Biochemist: The target is a hemerythrin-like domain-containing protein from Gammaproteobacteria.

Its sequence is: MHLYTWKKEYSLDVEELDLQHKNLLAMINKLIMFQNESKAIVRRLIDEVIAYAEFHFLSEDNIMMITHYDGFEQHQKVHKMLLKKLRNQYTHYVNGQIELKEIIVFMARWLIDHIIAEQNDRALARYLRSSDKYRNLLTLENSN

The starting minibinder is: SKITADDLRKMTAAERRAVFEATYAAITDPEFKRDFAEIFEAVENGSDNGILALASVRNLFLN

Computed backbone of the complex, before any changes:
């Protein structure tokens, strides 16, 4: 199974989002690299992906709330459904309904299709790039 | 094949409702169906945020 390479077209030109997307991709690649470890280790690496996805969506929700993004309610509902689908696929893996390779491919496509290629995060990124409130947030973070 | 938010914007309200209904039928988990139903009003109103949500969920379940 090949490792997934970060591509230039994956960038949203929003550093915080790009960093978190890269971290998700890196955690999926770590799972691929160690896929032949014990089932206990493999499950912990999948737990890591799920936990970071939860953090990532919470972080995006907070940014949307702080910047008053008018798409917050609908975008948050999409996040909820994305997480539920990811957790359901993990349950299928734990129950032996799908193989390890299948959940790895699912997680990679889930990330690429719904974060990198999908218009929800692109719309948010476009808003953030023009948001004075977000720009002010970045200034405070860099000052401290 | 994927559908974009631009594709949905070009549709009539009846066509977007058909996309919503096809997506709803494709979802088998009752909790997913309930959560997806919550975006129906935004989709019916033609709001841009409803259209973006519909595209994302449709592609998640029908792509």
């Amino acid at each position: 199974m090949h490792l997934y390479t970060w591509k230039k077209e994956y960038s949203l030109d929003v550093e915080e989002l790009d960093l978190q997307h890269k971290n998700l991709l890196a955690m999926i690649n770590k799972l691929i690299m160690f896929q032949n470890e014990s089932k206990a280790i493999v499950r912990r690496l999948i737990d890591e992906v799920i936990a970071y996805a939860e953090f990532h969506f919470l972080s995006e929700d907070n940014i949307m709330m702080i910047t008053h993004y008018d798409g917050f309610e609908q975008h948050q509902k999409v996040h909820k459904m994305l997480l539920k689908k990811l957790r359901n696929q993990y349950t299928h893996y734990v129950n032996g309904q799908i193989e390890l390779k299948e959940i790895i491919v699912f997680m990679a496509r889930w990330l690429i299709d719904h974060i990198i290629a999908e218009q929800n995060d692109r719309a948010l990124a476009r808003y953030l790039r023009s948001s004075d409130k977000y720009r002010n947030l970045l200034t405070l973070e860099n000052s401290n | 094949s994927k559908i974009t938010a631009d594709d949905l914007r070009k549709m009539t309200a009846a066509e977007r409702r058909a996309v919503f209904e096809a997506t709803y039928a494709a979802i088998t988990d009752p909790e997913f169906k309930r959560d997806f139903a919550e975006i129906f009003e935004a989709v019916e109103n033609g709001s841009d945020n409803g259209i973006l949500a519909l595209a994302s969920v449709r592609n998640l379940f029908l792509n």

Structural biologist: All structures and binding effects here are computed rather than measured, so they may be mistaken.

Biochemist: Does A53I make this a better binder?

Structural biologist: No, it is predicted to be far worse. A53, on the binder's fourth helix, only grazes target Q74, V78 and N120, and the mutant has no reliable placement on the target. There may be too little room for a branched side chain. The starting sequence remains the working design.

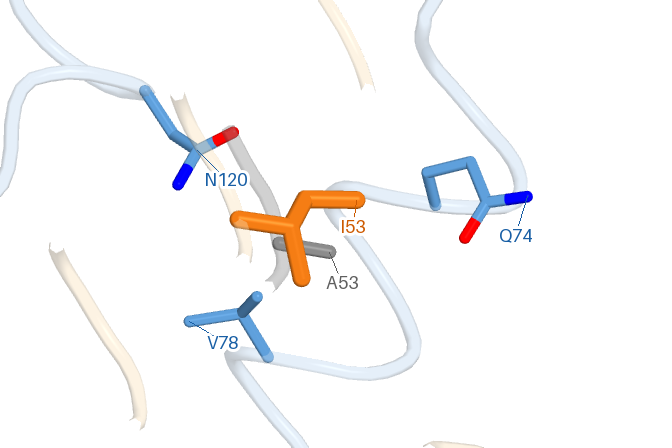
A53I beside target Q74, V78 and N120, with the old side chain gray, the new one orange and target residues blue. Each close-up shows one of several predicted models, with close polar atoms joined by dashes; the text follows the consensus of the predictions, so the two can differ.

Biochemist: Is binding preserved, improved or reduced following A53K?

Structural biologist: Greatly reduced, in the prediction. Again, alanine's light contacts give way to an uncertain complex. Lysine and isoleucine differ chemically but are both larger than alanine, which suggests that size is the problem.

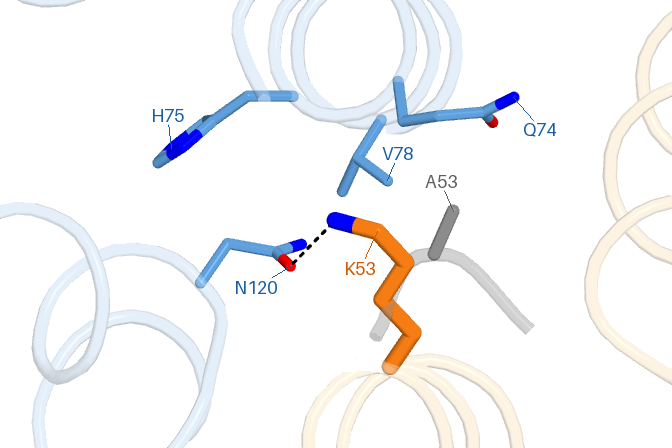
A53K with target Q74, H75, V78 and N120.

Biochemist: Does N49E weaken or strengthen binding?

Structural biologist: It weakens predicted binding. Binder N49, on helix 4, hydrogen-bonds to the backbone of target D70 and rests against G71 and Q74. The mutant cannot be placed with confidence. Glutamate lacks asparagine's hydrogen-bond donor and brings negative charge toward D70, and either could hurt.

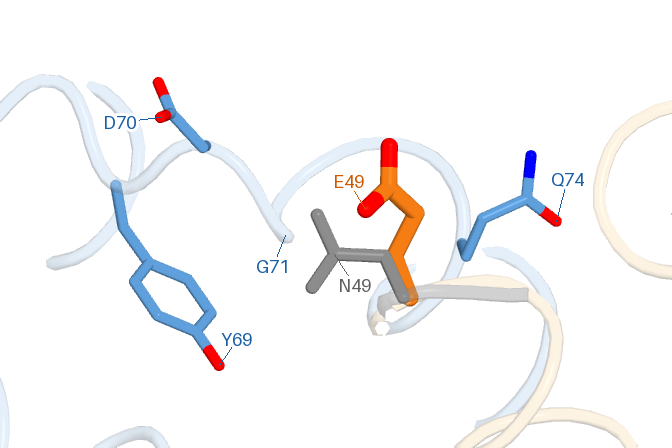
N49E with target Y69, D70, G71 and Q74.

Biochemist: Does S56I give a better binder?

Structural biologist: No, a much worse one is expected. Binder S56 lies against target V78, and with isoleucine no dependable complex emerges. Although valine is a hydrophobic neighbour, a side chain that branches so near the backbone may fit poorly here.

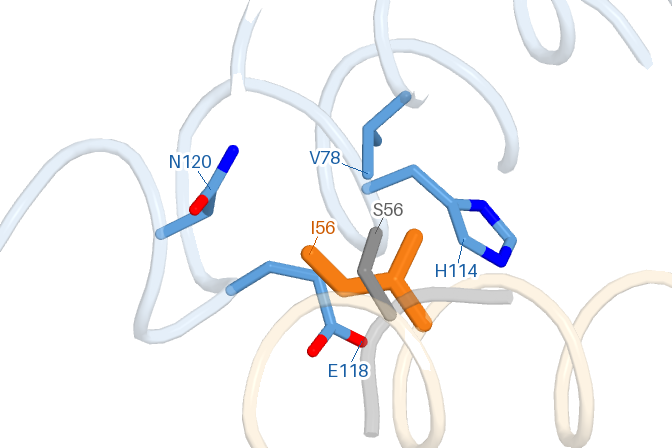
S56I among target V78, H114, E118 and N120.

Biochemist: After F36R, is binding preserved, improved or reduced?

Structural biologist: Sharply reduced, as modelled. F36, on the binder's third helix, sits against target M81, while the mutant's position is uncertain. An aromatic ring suits methionine's nonpolar side chain, and a charge there probably disrupts the packing.

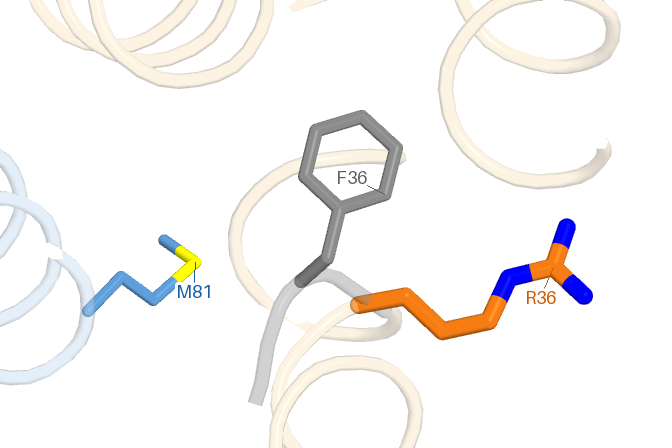
F36R, laid onto the earlier design's pose, beside target M81.

Biochemist: Does S56R weaken binding or strengthen it?

Structural biologist: Neither; predicted binding is about steady. Arginine keeps the contact with target V78, reaches N120, hydrogen-bonds to the H114 backbone and forms a salt bridge with E118. Its flexibility may let it fit where isoleucine struggles. Elsewhere, binder E31 switches its salt bridge from target K84 to K80, and binder F32 loses target K85. The new contacts bring no clear gain, so serine stays.

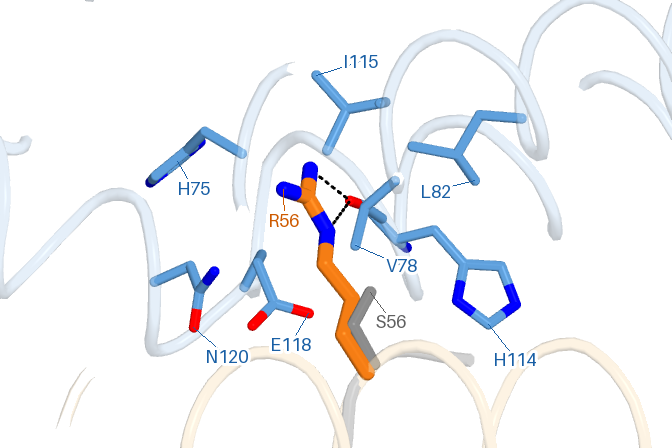
S56R with target V78, H114, E118, N120 and their neighbours.

Biochemist: Is the binder better with L60N?

Structural biologist: No, it is computed to be worse. Binder L60, on helix 4, nestles against target L82, K85 and H114. Asparagine keeps L82 and H114 but loses K85. A polar amide probably serves this patch less well than leucine, even though binder R9 gains a hydrogen bond to target Q119.

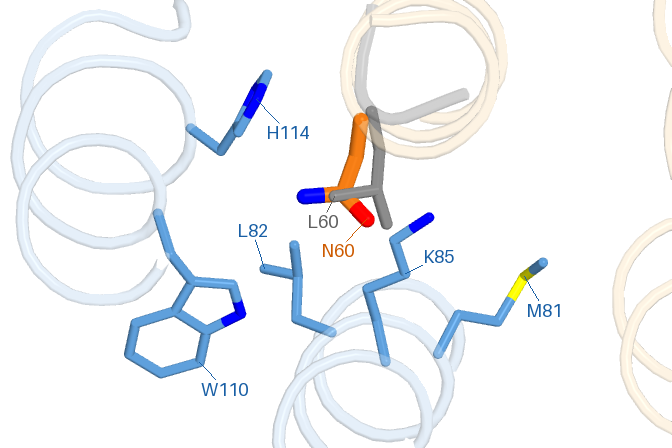
L60N with target M81, L82, K85, W110 and H114.

Biochemist: Does N59Y preserve, improve or reduce binding?

Structural biologist: It reduces modelled binding. Binder N59 only brushes target H114, whereas tyrosine lies against D113 and hydrogen-bonds to it. Binder S56 also gains a hydrogen bond to target N120, but binder F61 comes away from target K85. Accommodating the ring may disturb the end of helix 4.

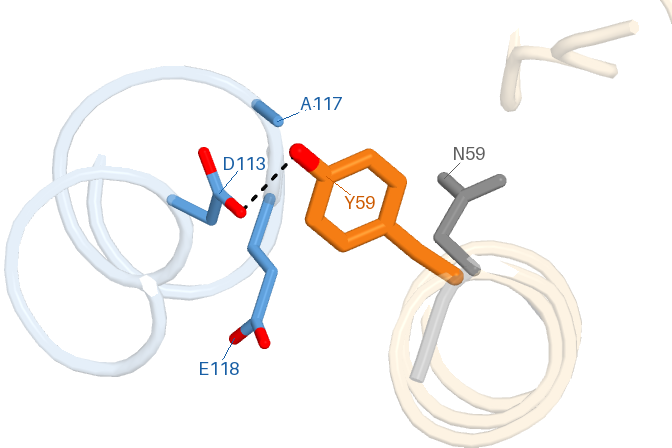
N59Y near target D113, A117 and E118.

Biochemist: Is binding weaker or stronger with L52I?

Structural biologist: Neither; it is predicted to hold roughly level. Binder L52 leans on target Q119 and has a backbone hydrogen bond to N120. Isoleucine touches both without that bond, while binder S56 gains one to target N120. It looks like an even trade, and the edit is not kept.

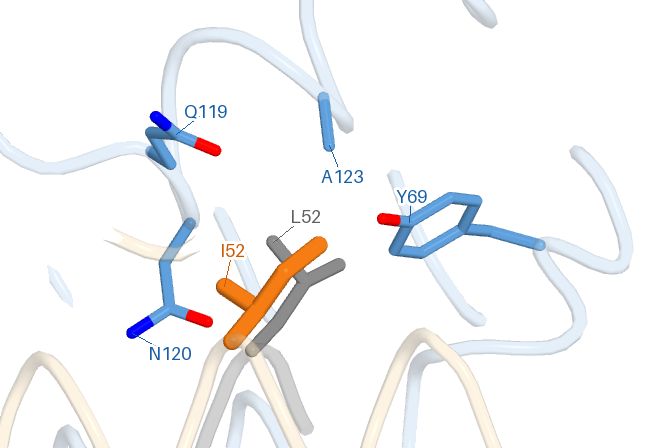
L52I with target Y69, Q119, N120 and A123.

Biochemist: Does L60R make a better binder?

Structural biologist: No, a far worse one, by prediction. Leucine's contacts with target L82, K85 and H114 give way to a complex too uncertain to interpret. Positive charge near K85 may be unwelcome, and together with L60N this suggests the position needs a hydrophobic side chain.

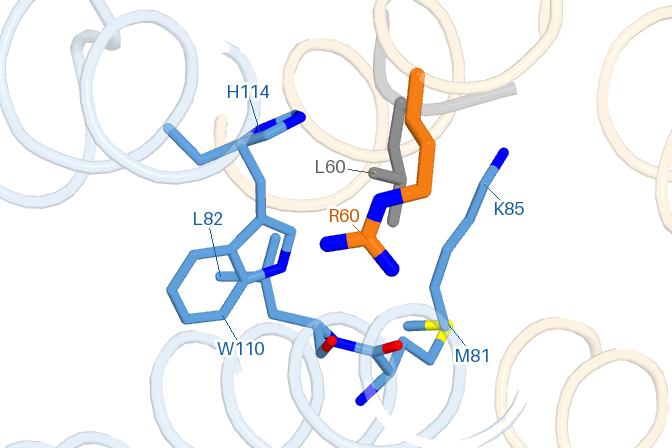
L60R, laid onto the earlier design's pose, with target M81, L82, K85, W110 and H114.

Biochemist: Following L52M, is binding preserved, improved or reduced?

Structural biologist: Greatly improved, in the prediction. Methionine keeps leucine's contact with target Q119 and also lies against N120 and A123. Its longer, unbranched chain plausibly reaches a surface that leucine and isoleucine miss. Binder D6 and R9 gain hydrogen bonds to target Q119, and binder S56 gains one to target N120, so the benefit may extend beyond local packing. This mutant becomes the working design.

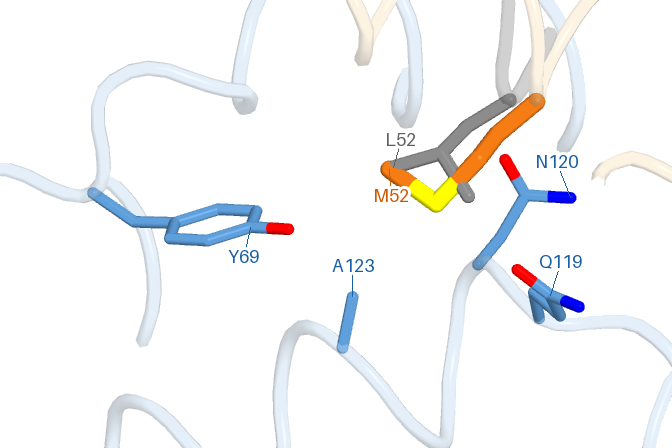
L52M with target Y69, Q119, N120 and A123.

Biochemist: Does adding A42L weaken or strengthen binding?

Structural biologist: It weakens computed binding severely. Both alanine and leucine at this helix 3 position touch target Q74. However, binder E31 loses its salt bridge to target K84, and binder E38 loses its hold on target K77. The extra bulk may shift the helix, outweighing gains that include a salt bridge from binder K2 to target D113.

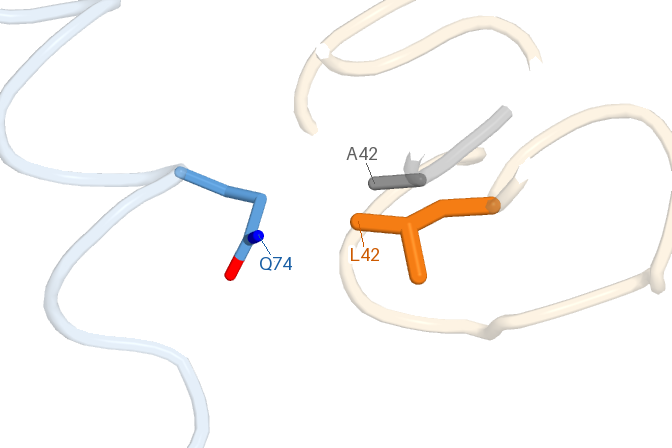
A42L beside target Q74.

Biochemist: Does G50T make the binder better?

Structural biologist: No, it is modelled as much worse. Threonine, like glycine, hardly meets target Q74, so the local contacts don't explain it. Elsewhere, binder D6 loses its hydrogen bond to target Q119, binder D35 its salt bridge to target K80, and binder E38 its packing against target K77. Perhaps glycine lets the helices settle more favorably.

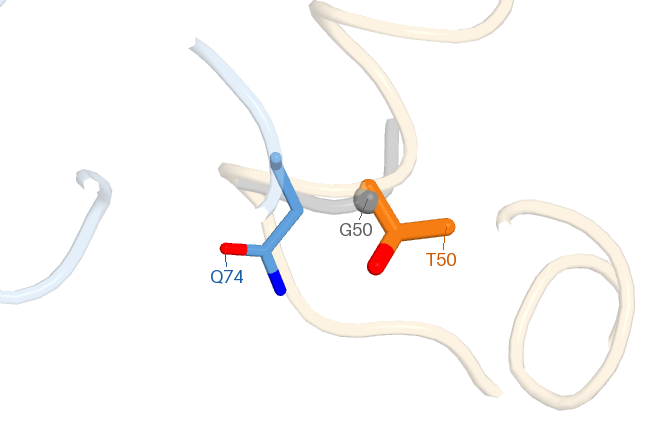
G50T beside target Q74.

Biochemist: Is binding preserved, improved or reduced with D35N?

Structural biologist: Predicted binding is greatly reduced. Binder D35 forms salt bridges with target K80 and K84 and touches M81, whereas asparagine only rests against K77. Binder E31 also loses its bridge to target K84. Since the two side chains are similar in size, the negative charge is probably what holds helix 3 against these lysines.

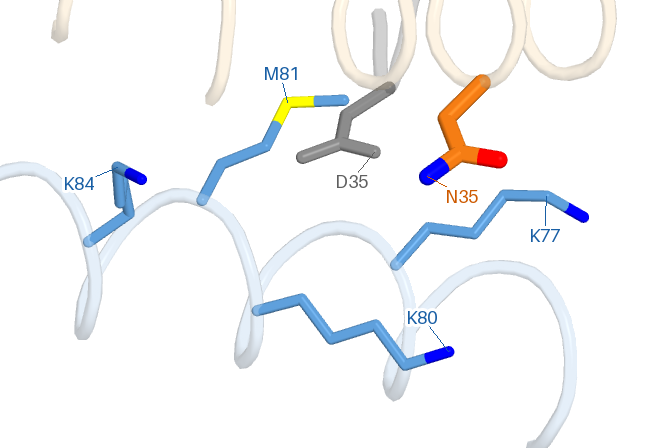
D35N with target K77, K80, M81 and K84.

Biochemist: Does K2H weaken or strengthen binding?

Structural biologist: It is expected to weaken it. In the working design, binder loop residue K2 only skims target D113, A117 and E118. Histidine settles against D113, and binder M52 gains a backbone hydrogen bond to target N120, so the contacts don't account for the decline. Lysine's charge may simply suit this acidic region better.

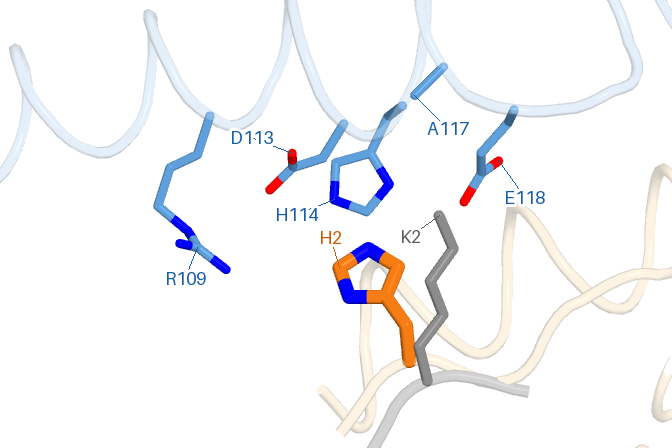
K2H near target R109, D113, H114, A117 and E118.

Biochemist: Do we get a better binder from N59L?

Structural biologist: No, a far worse one is predicted. In the working design, binder N59 hydrogen-bonds to target E118. Leucine cannot, and meets D113 and A117 instead. Binder L60 trades target H114 for M81, while binder A5 and D6 lose contacts with target Q119. As with tyrosine, a larger, less polar side chain seems to unsettle other contacts.

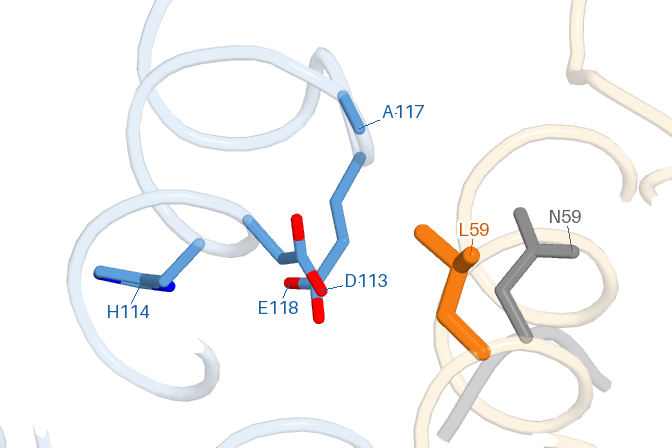
N59L with target D113, H114, A117 and E118.

Biochemist: Does N49H leave binding preserved, improved or reduced?

Structural biologist: Improved, as computed. Like asparagine, histidine hydrogen-bonds to target D70 and touches G71 and Q74. It adds packing against Y69 and D70 and a hydrogen bond to the G71 backbone, although binder S56 loses target V78. The ring seems to cover more of this target loop and, unlike glutamate, can still donate a hydrogen bond. The edit joins the working design.

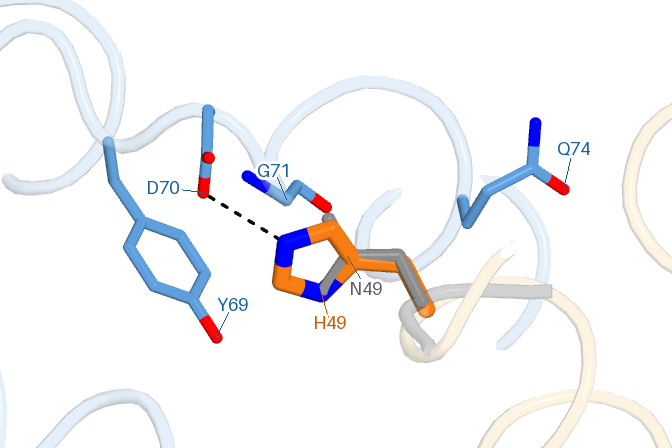
N49H with target Y69, D70, G71 and Q74.

Biochemist: Which design is best overall?

Structural biologist: The one carrying L52M+N49H. It is predicted to bind far better than the start, with a confidently modelled interface.

Its sequence is: SKITADDLRKMTAAERRAVFEATYAAITDPEFKRDFAEIFEAVENGSDHGIMALASVRNLFLN

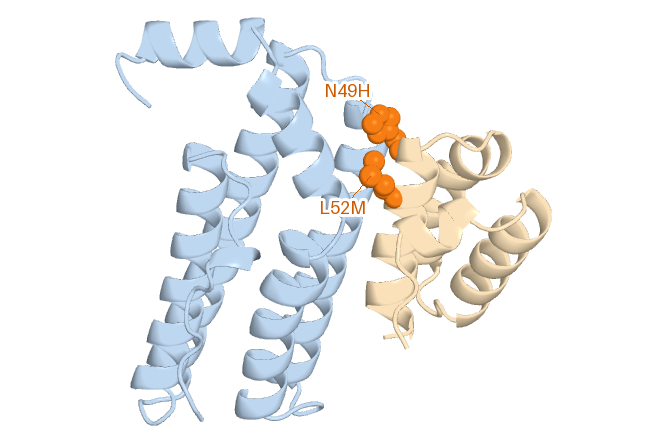
The whole final complex, with the target pale blue, the binder pale orange and the side chains changed by L52M+N49H as orange spheres.

Biochemist: So what does this target want from a binder?

Structural biologist: The predictions favor a hydrophobic centre on helices 3 and 4. Binder F32, F36 and V57 gather around target M81, while binder L60 and F61 lie against target K85, with the leucine also reaching target L82 and H114. Alongside, they favor acidic side chains facing the target's lysines: binder D35 pairs with target K80 and K84, supported by binder E31.

At the edges, they favor a long, flexible, nonpolar methionine at binder position 52, against target Q119 and A123, and a hydrogen-bonding histidine at binder position 49, against target Y69 to G71. Polar links complete the interface, from binder N59 to target E118 and from binder D6 and R9 to target Q119.

On the binder, the predictions argue against added bulk at A42, G50 and A53, arginine at F36, polar or charged replacements for L60, and removing the charge of D35. They also disfavor glutamate at 49, histidine at 2, tyrosine or leucine at 59, and isoleucine at 56, where arginine is tolerated. A new local contact is not enough by itself, so each edit is best judged by what happens across the whole interface.